# Substitutions in a minibinder against a Prevotella metal dependent phosphohydrolase

The target is a metal dependent phosphohydrolase from Prevotella, possibly just one domain of it.

Target sequence: MINLNELREKATQIAIKVHKGQVDKGGHDYIYHPLRVEAKSNSFEEKIVALLHDTVEDGGIAAEYLLMLGFPQNIVNTVLAVSRREEEDYFDFIQRCKENPIGRVVKICDLEDNMDITRLNELTEKDIN

Starting binder: SPEDNEIVGLVDVRFPKKADGKKIVVHSKANGTLETVEFVETDDEVTARLPIRRADRGRTVRAILLEFPPDAGFPLRTVIRIPVPPN

Co-folded model of the target and the binder:
């Protein structure tokens, strides 16, 4: 009884609500980051995790609420896997992401979005030359 | 690892029931993952048998009850912390 597209739409609404009023380093609404990460991913499971990847604990939602809302256990635990924990060693965090097939894809897409220089409005003659 | 998921014990957990409505019980395991746990609901309580996994030894796990009352705008959350002995 799991409709992944309906869950993707629900994840979109959760992300919109959680990130309301947040801005990125460029001053744009933060919600566009998870939307772009979702767009870079392929499967519905990847898209759901991409939409939710910044919403748990640091985004104000306890992960168990996602289970209550009907997200499958594997998806919720993938969101947890790609969420860095308090005082966690960076290499341990990256290894955890790599060991999760869905999380690995989402983390790569996340890193690609964070490094997209065409969005920064900070290109200078020095950066180009 | 497979050994980390081996069940090495069971703990009975009892939560006061604060509302009618949809409920889940969640084991927040020491390895940072969640699993839903079967539970029994009575008039006054929600009770569950929480599986203790090898990786939980020497650490504190959480048993979490969520209650979604039909008339409330948000779920009620009750957390019980369970210190697990190292052996």
């Amino acid at each position: 009884m799991i409709n992944l597209n309906e869950l993707r739409e629900k994840a979109t609404q959760i992300a919109i609500k959680v990130h309301k009023g947040q801005v990125d380093k460029g001053g744009h609404d933060y919600i566009y980051h998870p939307l772009r990460v979702e767009a870079k991913s392929n499967s519905f499971e990847e898209k759901i995790v991409a939409l939710l990847h910044d919403t748990v604990e640091d985004g104000g939602i306890a992960a168990e609420y996602l289970l209550m809302l009907g997200f499958p256990q594997n998806i919720v635990n993938t969101v947890l896997a790609v969420s860095r924990r308090e005082e966690e060693d960076y290499f341990d965090f990256i290894q955890r992401c790599k060991e999760n097939p869905i999380g690995r894809v989402v983390k790569i897409c996340d890193l690609e979005d964070n490094m997209d220089i065409t969005r920064l409005n900070e290109l200078t003659e020095k950066d180009i030359n | 690892s497979p050994e980390d998921n081996e069940i090495v014990g069971l703990v009975d957990v009892r939560f006061p029931k604060k509302a009618d409505g949809k409920k889940i019980v969640v084991h927040s395991k020491a390895n940072g993952t969640l699993e839903t746990v079967e539970f029994v609901e009575t008039d006054d309580e929600v009770t569950a048998r929480l599986p203790i996994r090898r990786a939980d030894r020497g650490r504190t796990v959480r048993a979490i009850l969520l209650e979604f009352p039909p008339d409330a705008g948000f779920p009620l959350r009750t957390v019980i912390r369970i210190p697990v002995p190292p052996n």

Every structure and effect described here comes from computational prediction rather than measurement.

## 1. L66V and R77M

On neighboring binder strands, L66 rests against target E64, Y65 and M68, while R77 forms a salt bridge with target E64 and touches Y65. Placed in the running best, for now the starting binder, these substitutions shift predicted binding very unfavorably. The mutant has no reliable placement on the target. Losing the charge pair, shortening the leucine, or both could be responsible.

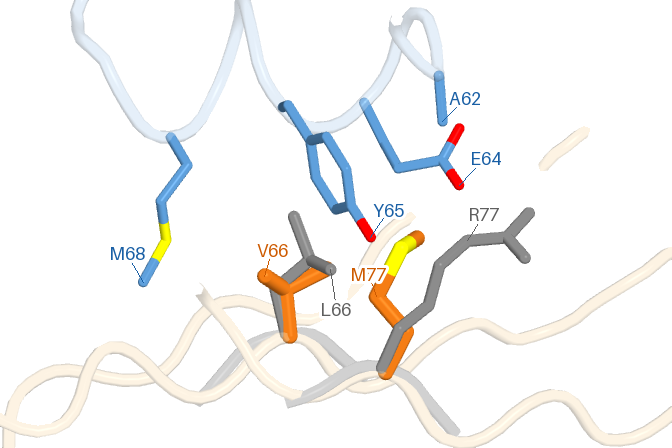
R77M and L66V overlaid on the earlier pose near target E64, Y65 and M68, with old side chains gray, new ones orange and target residues blue. Throughout, dashed lines are the polar contacts of just the one model drawn; the description keeps to bonds found in a majority of the models.

## 2. L34F, I64N and F68V

Binder L34, on strand 3, nestles among target A63, E64, L67 and L80, and its backbone hydrogen bonds to target N77. Binder I64 touches target E64, and binder F68 meets target M68. The predicted outcome is a large loss of affinity. No clear binding geometry emerges. Phenylalanine may crowd the leucine's site, while the other substitutions remove nonpolar surface.

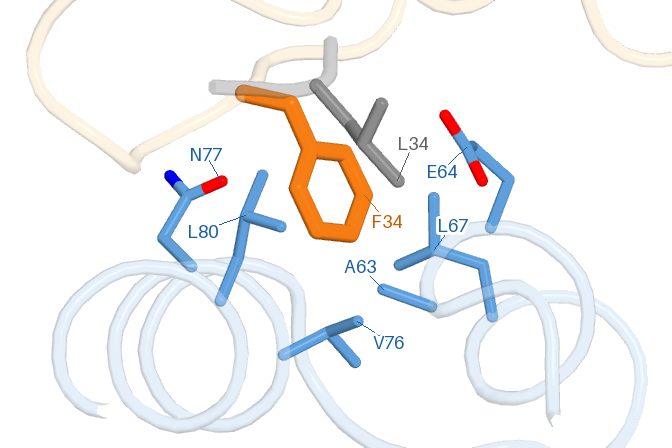
L34F among target A63, E64, L67 and L80.

## 3. K23L, E35P and L66I

Binder K23 and E35 graze target M68 and Q73, respectively, and binder L66 lies against target E64, Y65 and M68. Introduced together, the substitutions give a severely compromised predicted affinity. The new contacts are uncertain. Proline lacks a backbone NH and could distort strand 3, whose backbone bonds to the target on either side of it.

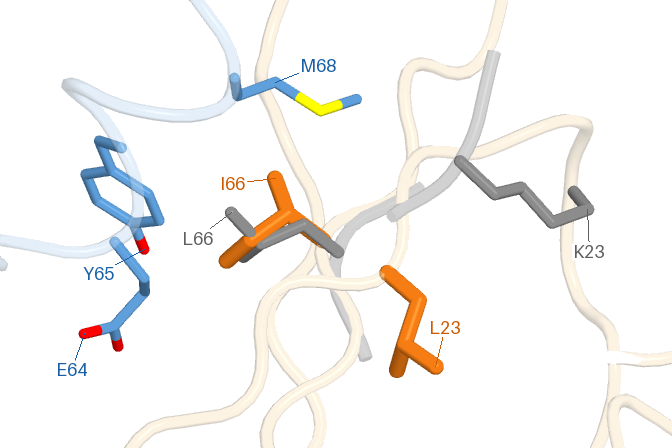
L66I and K23L overlaid on the earlier pose near target E64, Y65 and M68.

## 4. K22M and G32L

Binder loop residue K22 leans on target M68 and hydrogen bonds to its backbone, while binder G32 brushes target L80 and R85. This form is predicted to perform far worse than the running best. It finds no convincing fit, perhaps because leucine needs more room than glycine or cannot adopt its backbone shape.

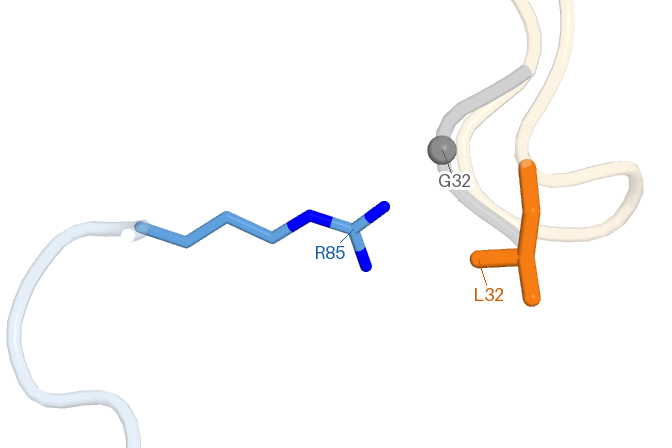
G32L overlaid on the earlier pose beside target R85.

## 5. T33E, T36E and T42D

Binder T33 touches target N77, binder T36 makes a backbone hydrogen bond to target Q73, and binder T42 has no lasting contact. If these substitutions go ahead, the running best is expected to be roughly matched, so it stays. Both contacts survive, and a backbone bond plausibly depends little on the side chain at position 36.

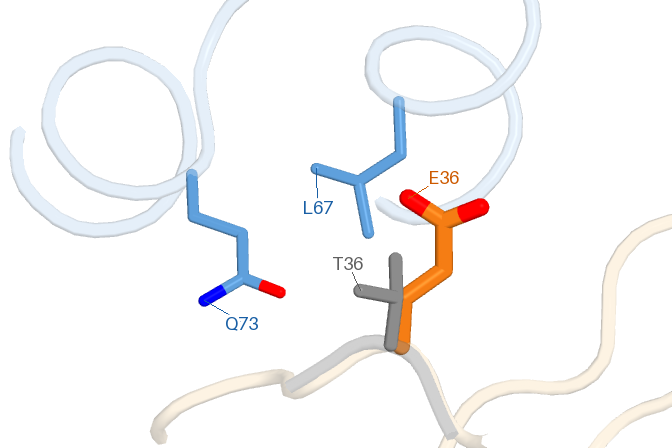
T36E near target L67 and Q73.

## 6. L66K and E67F

On binder strand 5, L66 covers target E64, Y65 and M68, while E67 only skims that methionine. Of the two, running best and mutant, the better predicted binder is the running best. The mutant cannot be placed with confidence. Lysine may suit the largely nonpolar patch poorly, even with target E64 nearby.

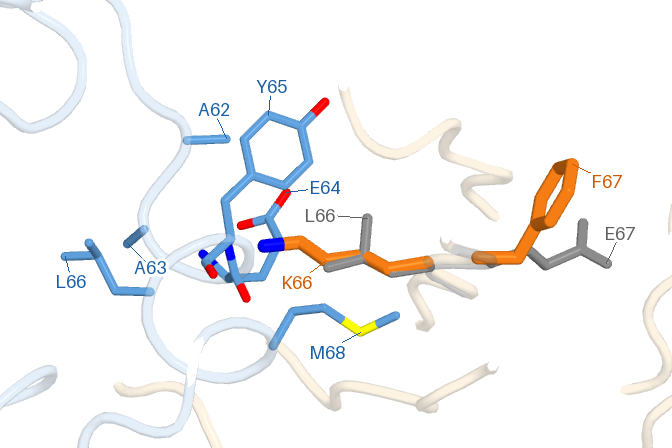
L66K and E67F overlaid on the earlier pose near target E64, Y65 and M68.

## 7. F68Y and P75R

Binder loop residues F68 and P75 sit against target M68 and Y65, respectively. In the running best, this pair shifts computed binding unfavorably. The bound arrangement is unresolved. Replacing proline may loosen the loop and remove a compact partner for the target's tyrosine, though the added hydroxyl could also matter.

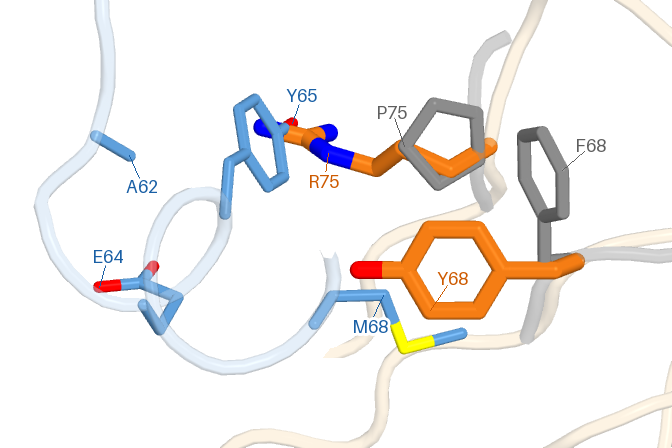
P75R and F68Y overlaid on the earlier pose near target Y65 and M68.

## 8. L34K, E35D and R77E

Binder L34 occupies the patch around target L67 and L80, binder E35 grazes target Q73, and binder R77 pairs with target E64. The prediction is a large drop in affinity. No dependable complex forms. Likely liabilities are a charge in a nonpolar site and a glutamate facing the like-charged target E64.

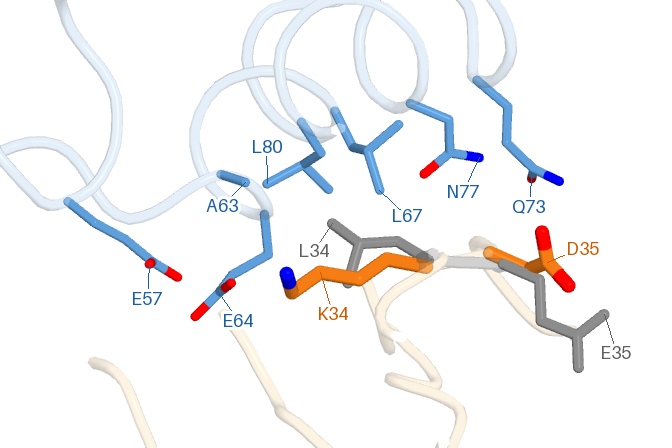
L34K and E35D overlaid on the earlier pose near target E64, L67, Q73 and L80.

## 9. K29M and T47S

Binder K29 on strand 2 and T47 on strand 4 make no consistent contact with the target. With both replaced, modelled affinity is about conserved, and the running best stays. The new residues do not engage the target either, which probably explains the tolerance.

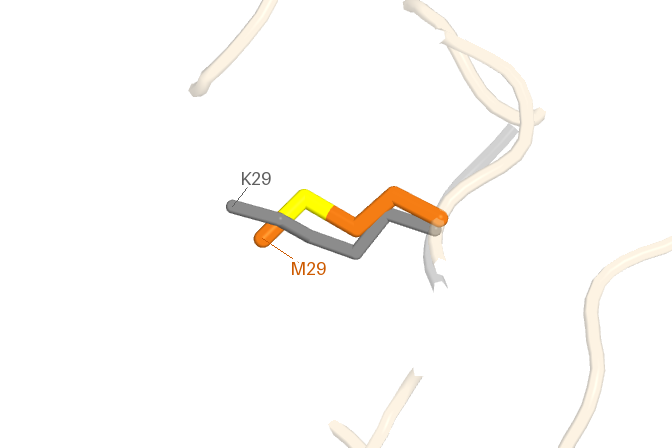
K29M, with no target residue close enough to draw.

## 10. E35L and E67N

Binder E35 and E67 only just reach target Q73 and M68, respectively. Against the target, this form is computed to perform far worse than the running best. It has no well-defined position, and such light original contacts do not explain so large an effect.

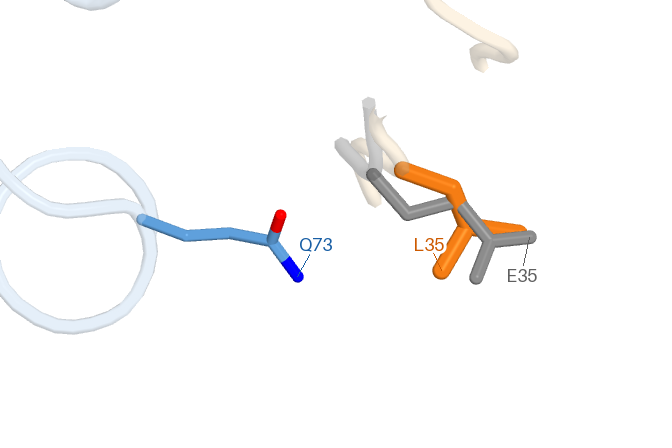
E35L overlaid on the earlier pose beside target Q73.

## 11. L34M, F68V and R77V

Binder L34 sits by target L67 and L80, binder F68 touches target M68, and binder R77 bridges to target E64. If these substitutions go ahead, the running best is expected to bind far better than the mutant. No trustworthy contacts emerge. Valine cannot keep the salt bridge, a plausible cost that is inseparable here from the packing changes.

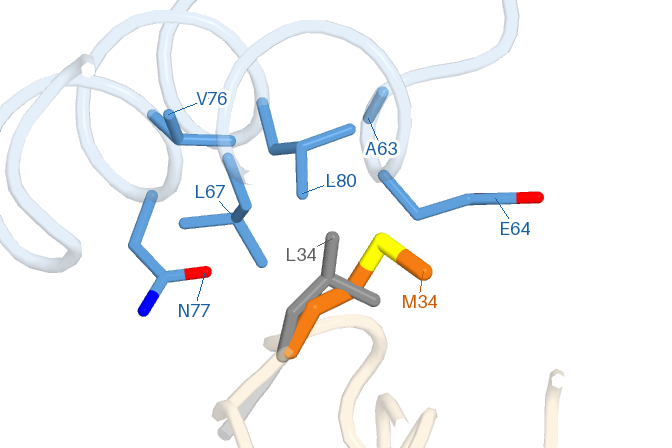
L34M overlaid on the earlier pose among target A63, E64, L67 and L80.

## 12. L34F, E35Q and E67D

Binder L34 contacts target A63, E64, L67 and L80, while the two binder glutamates skim target Q73 and M68. Between running best and mutant, the prediction favors the running best. The mutant's placement is uncertain. A rigid aromatic ring may again fit poorly, although L34F is never tested alone.

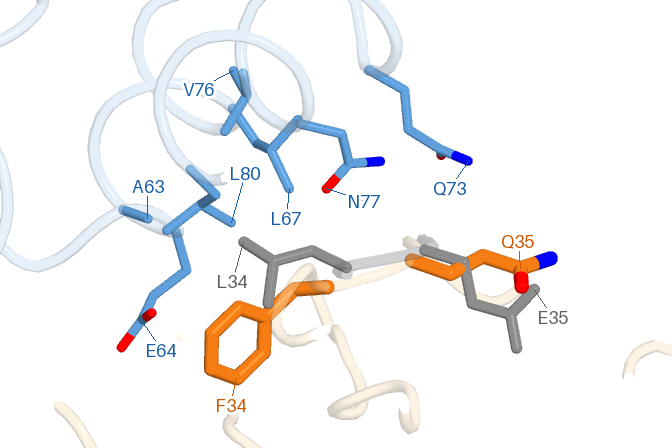
L34F and E35Q overlaid on the earlier pose near target L67, Q73 and L80.

## 13. T33Q, L34V and I64Y

Binder T33 meets target N77, binder L34 reaches target L67 and L80, and binder I64 lies against target E64. Placing these substitutions in the running best shifts predicted binding sharply for the worse. No clear binding mode remains. Valine may be too short for the leucine's site, and tyrosine too bulky for the isoleucine's.

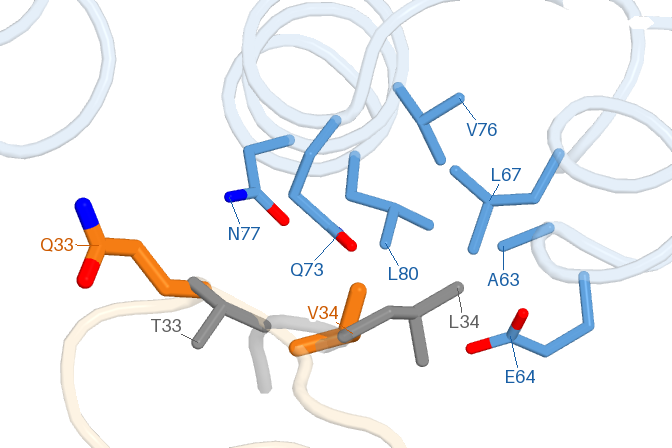
L34V and T33Q near target L67, N77 and L80.

## 14. T36Q, G73E and F74M

Binder T36 bonds through its backbone to target Q73, while binder loop residues G73 and F74 have no persistent contact. The predicted outcome is a large gain of affinity, and all three substitutions carry forward. Binder Q36 keeps the backbone bond, and E73 and M74 make no stable contact in this model, so the contacts do not explain the gain.

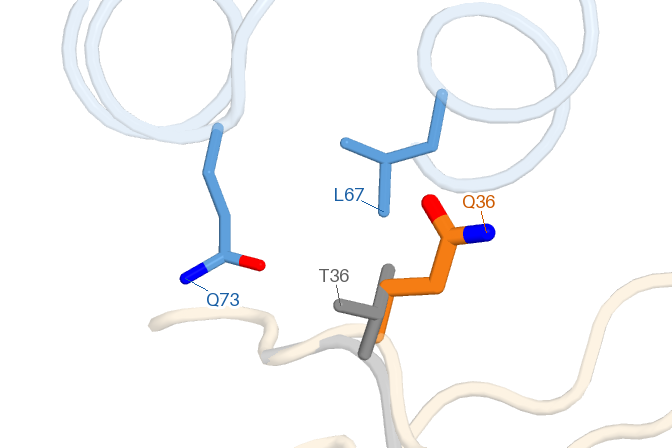
T36Q near target L67 and Q73.

## 15. H27L and S28E

Binder H27 and S28, on strand 2, have no regular partner on the target. Introduced into the new running best, these substitutions leave computed affinity essentially conserved and are not kept. Neither replacement gains a contact, suggesting that these positions contribute little to the interface.

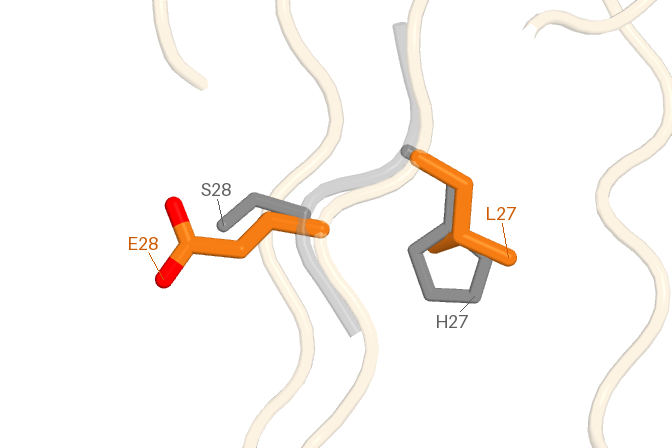
H27L and S28E, with no target residue close enough to draw.

## 16. T33L and E67Q

Binder T33 rests on target N77, and binder E67 now has no sustained target contact. This form is predicted to bind far worse than the running best. Its geometry is unreliable, and the contacts offer little explanation. Binder position 33 accepts glutamate in mutant 5, so either leucine suits it poorly or binder E67 matters indirectly.

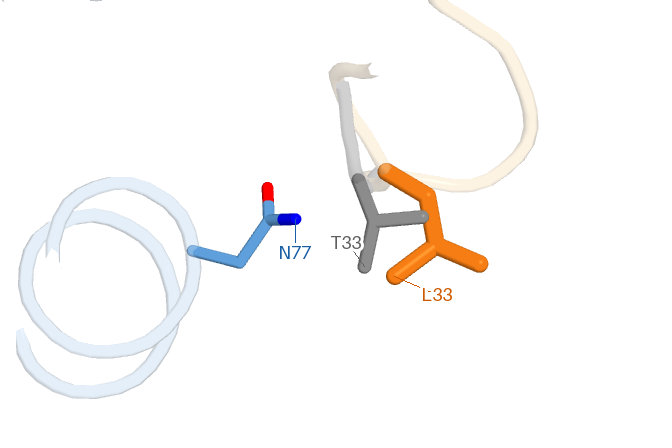
T33L overlaid on the earlier pose beside target N77.

## 17. L34S, E35S and F68M

Binder L34 fills the site by target L67 and L80, binder E35 brushes target Q73, and binder F68 leans on target M68. If these substitutions go ahead, the running best is expected to remain much the better binder. The mutant has no settled placement. Small, polar serine probably gives up much of the leucine's packing, though the other changes may contribute.

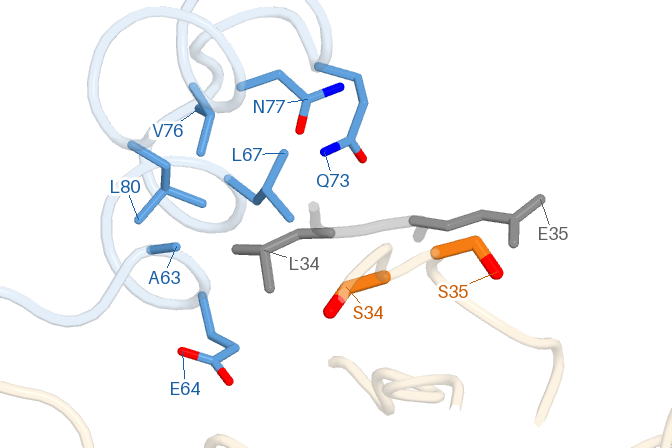
L34S and E35S near target L67, Q73 and L80.

## 18. K22P and F68T

Binder K22 and F68 both press against target M68, and K22 also hydrogen bonds to its backbone. Of the two designs, the mutant is by far the better predicted binder and becomes the running best. Binder P22 and T68 only graze target M68, so their own contacts do not explain the gain.

Elsewhere in this design, binder E73 forms a salt bridge with target K17, binder M74 meets target Y65, and binder P75 touches target Y65 and M68. The loops may settle more favorably, but neither substitution can be credited alone.

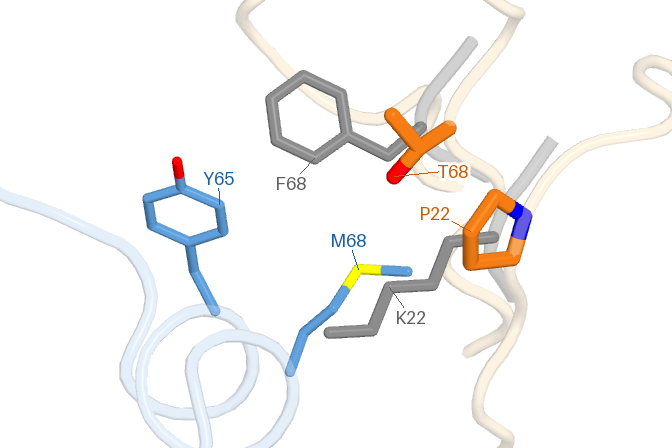
F68T and K22P near target Y65 and M68.

## 19. K23R, L34H and T68K

Binder K23 and T68 lightly touch target M68, and binder L34 sits among target A63, E64, L67 and L80. Placed in the running best, these substitutions shift predicted binding unfavorably and are not kept.

Binder H34 keeps the backbone bond to target N77 and adds a hydrogen bond to target E64, but loses target L67. Binder R23 still grazes target M68, binder K68 rests against it, and binder L66 picks up target Y65. The added contacts may not make up for poorer nonpolar packing at position 34.

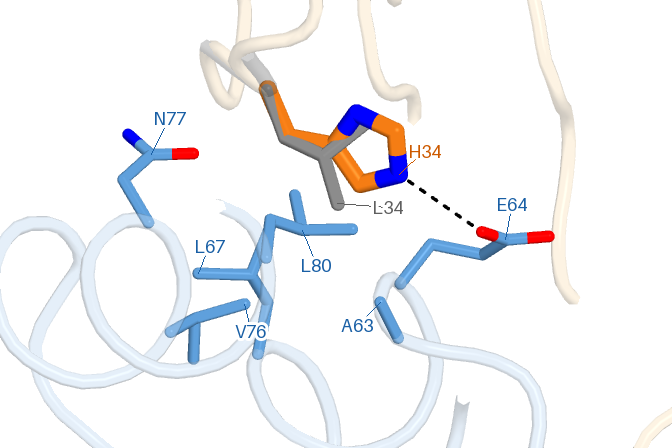
L34H among target A63, E64, L67 and L80.

## The best design and what the target favors

The best design is mutant 18, which carries K22P, T36Q, F68T, G73E and F74M. It is predicted to bind far better than the start, with a confidently modelled interface.

Final binder: SPEDNEIVGLVDVRFPKKADGPKIVVHSKANGTLEQVEFVETDDEVTARLPIRRADRGRTVRAILLETPPDAEMPLRTVIRIPVPPN

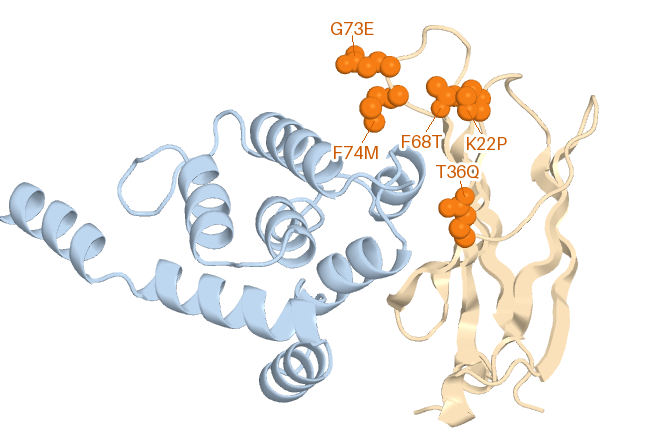
The final complex, with the target pale blue, the binder pale orange and side chains that differ from the start as orange spheres.

The predictions favor a binder sheet that lays aliphatic side chains against the target's helices. Binder L34 sits among target A63, E64, L67 and L80, while binder I24, V26, I64 and L66 together cover target E64, L67 and M68. Alongside them, binder N31, L34 and Q36 make backbone hydrogen bonds to target R85, N77 and Q73, respectively, which argues for preserving the shape of strand 3.

They also favor complementary charges, with binder R77 facing target E64 and binder E73 facing target K17, and nonpolar residues such as binder M74 and P75 against target Y65. Binder position 68 need not be aromatic, at least with proline at 22.

The changes to avoid are those that disturb this arrangement. Every mutant replacing binder L34, L66 or R77 is predicted to bind worse, as is every one replacing E35 or E67, despite their slight contacts. All of these carry several substitutions, so the evidence on any single position is suggestive.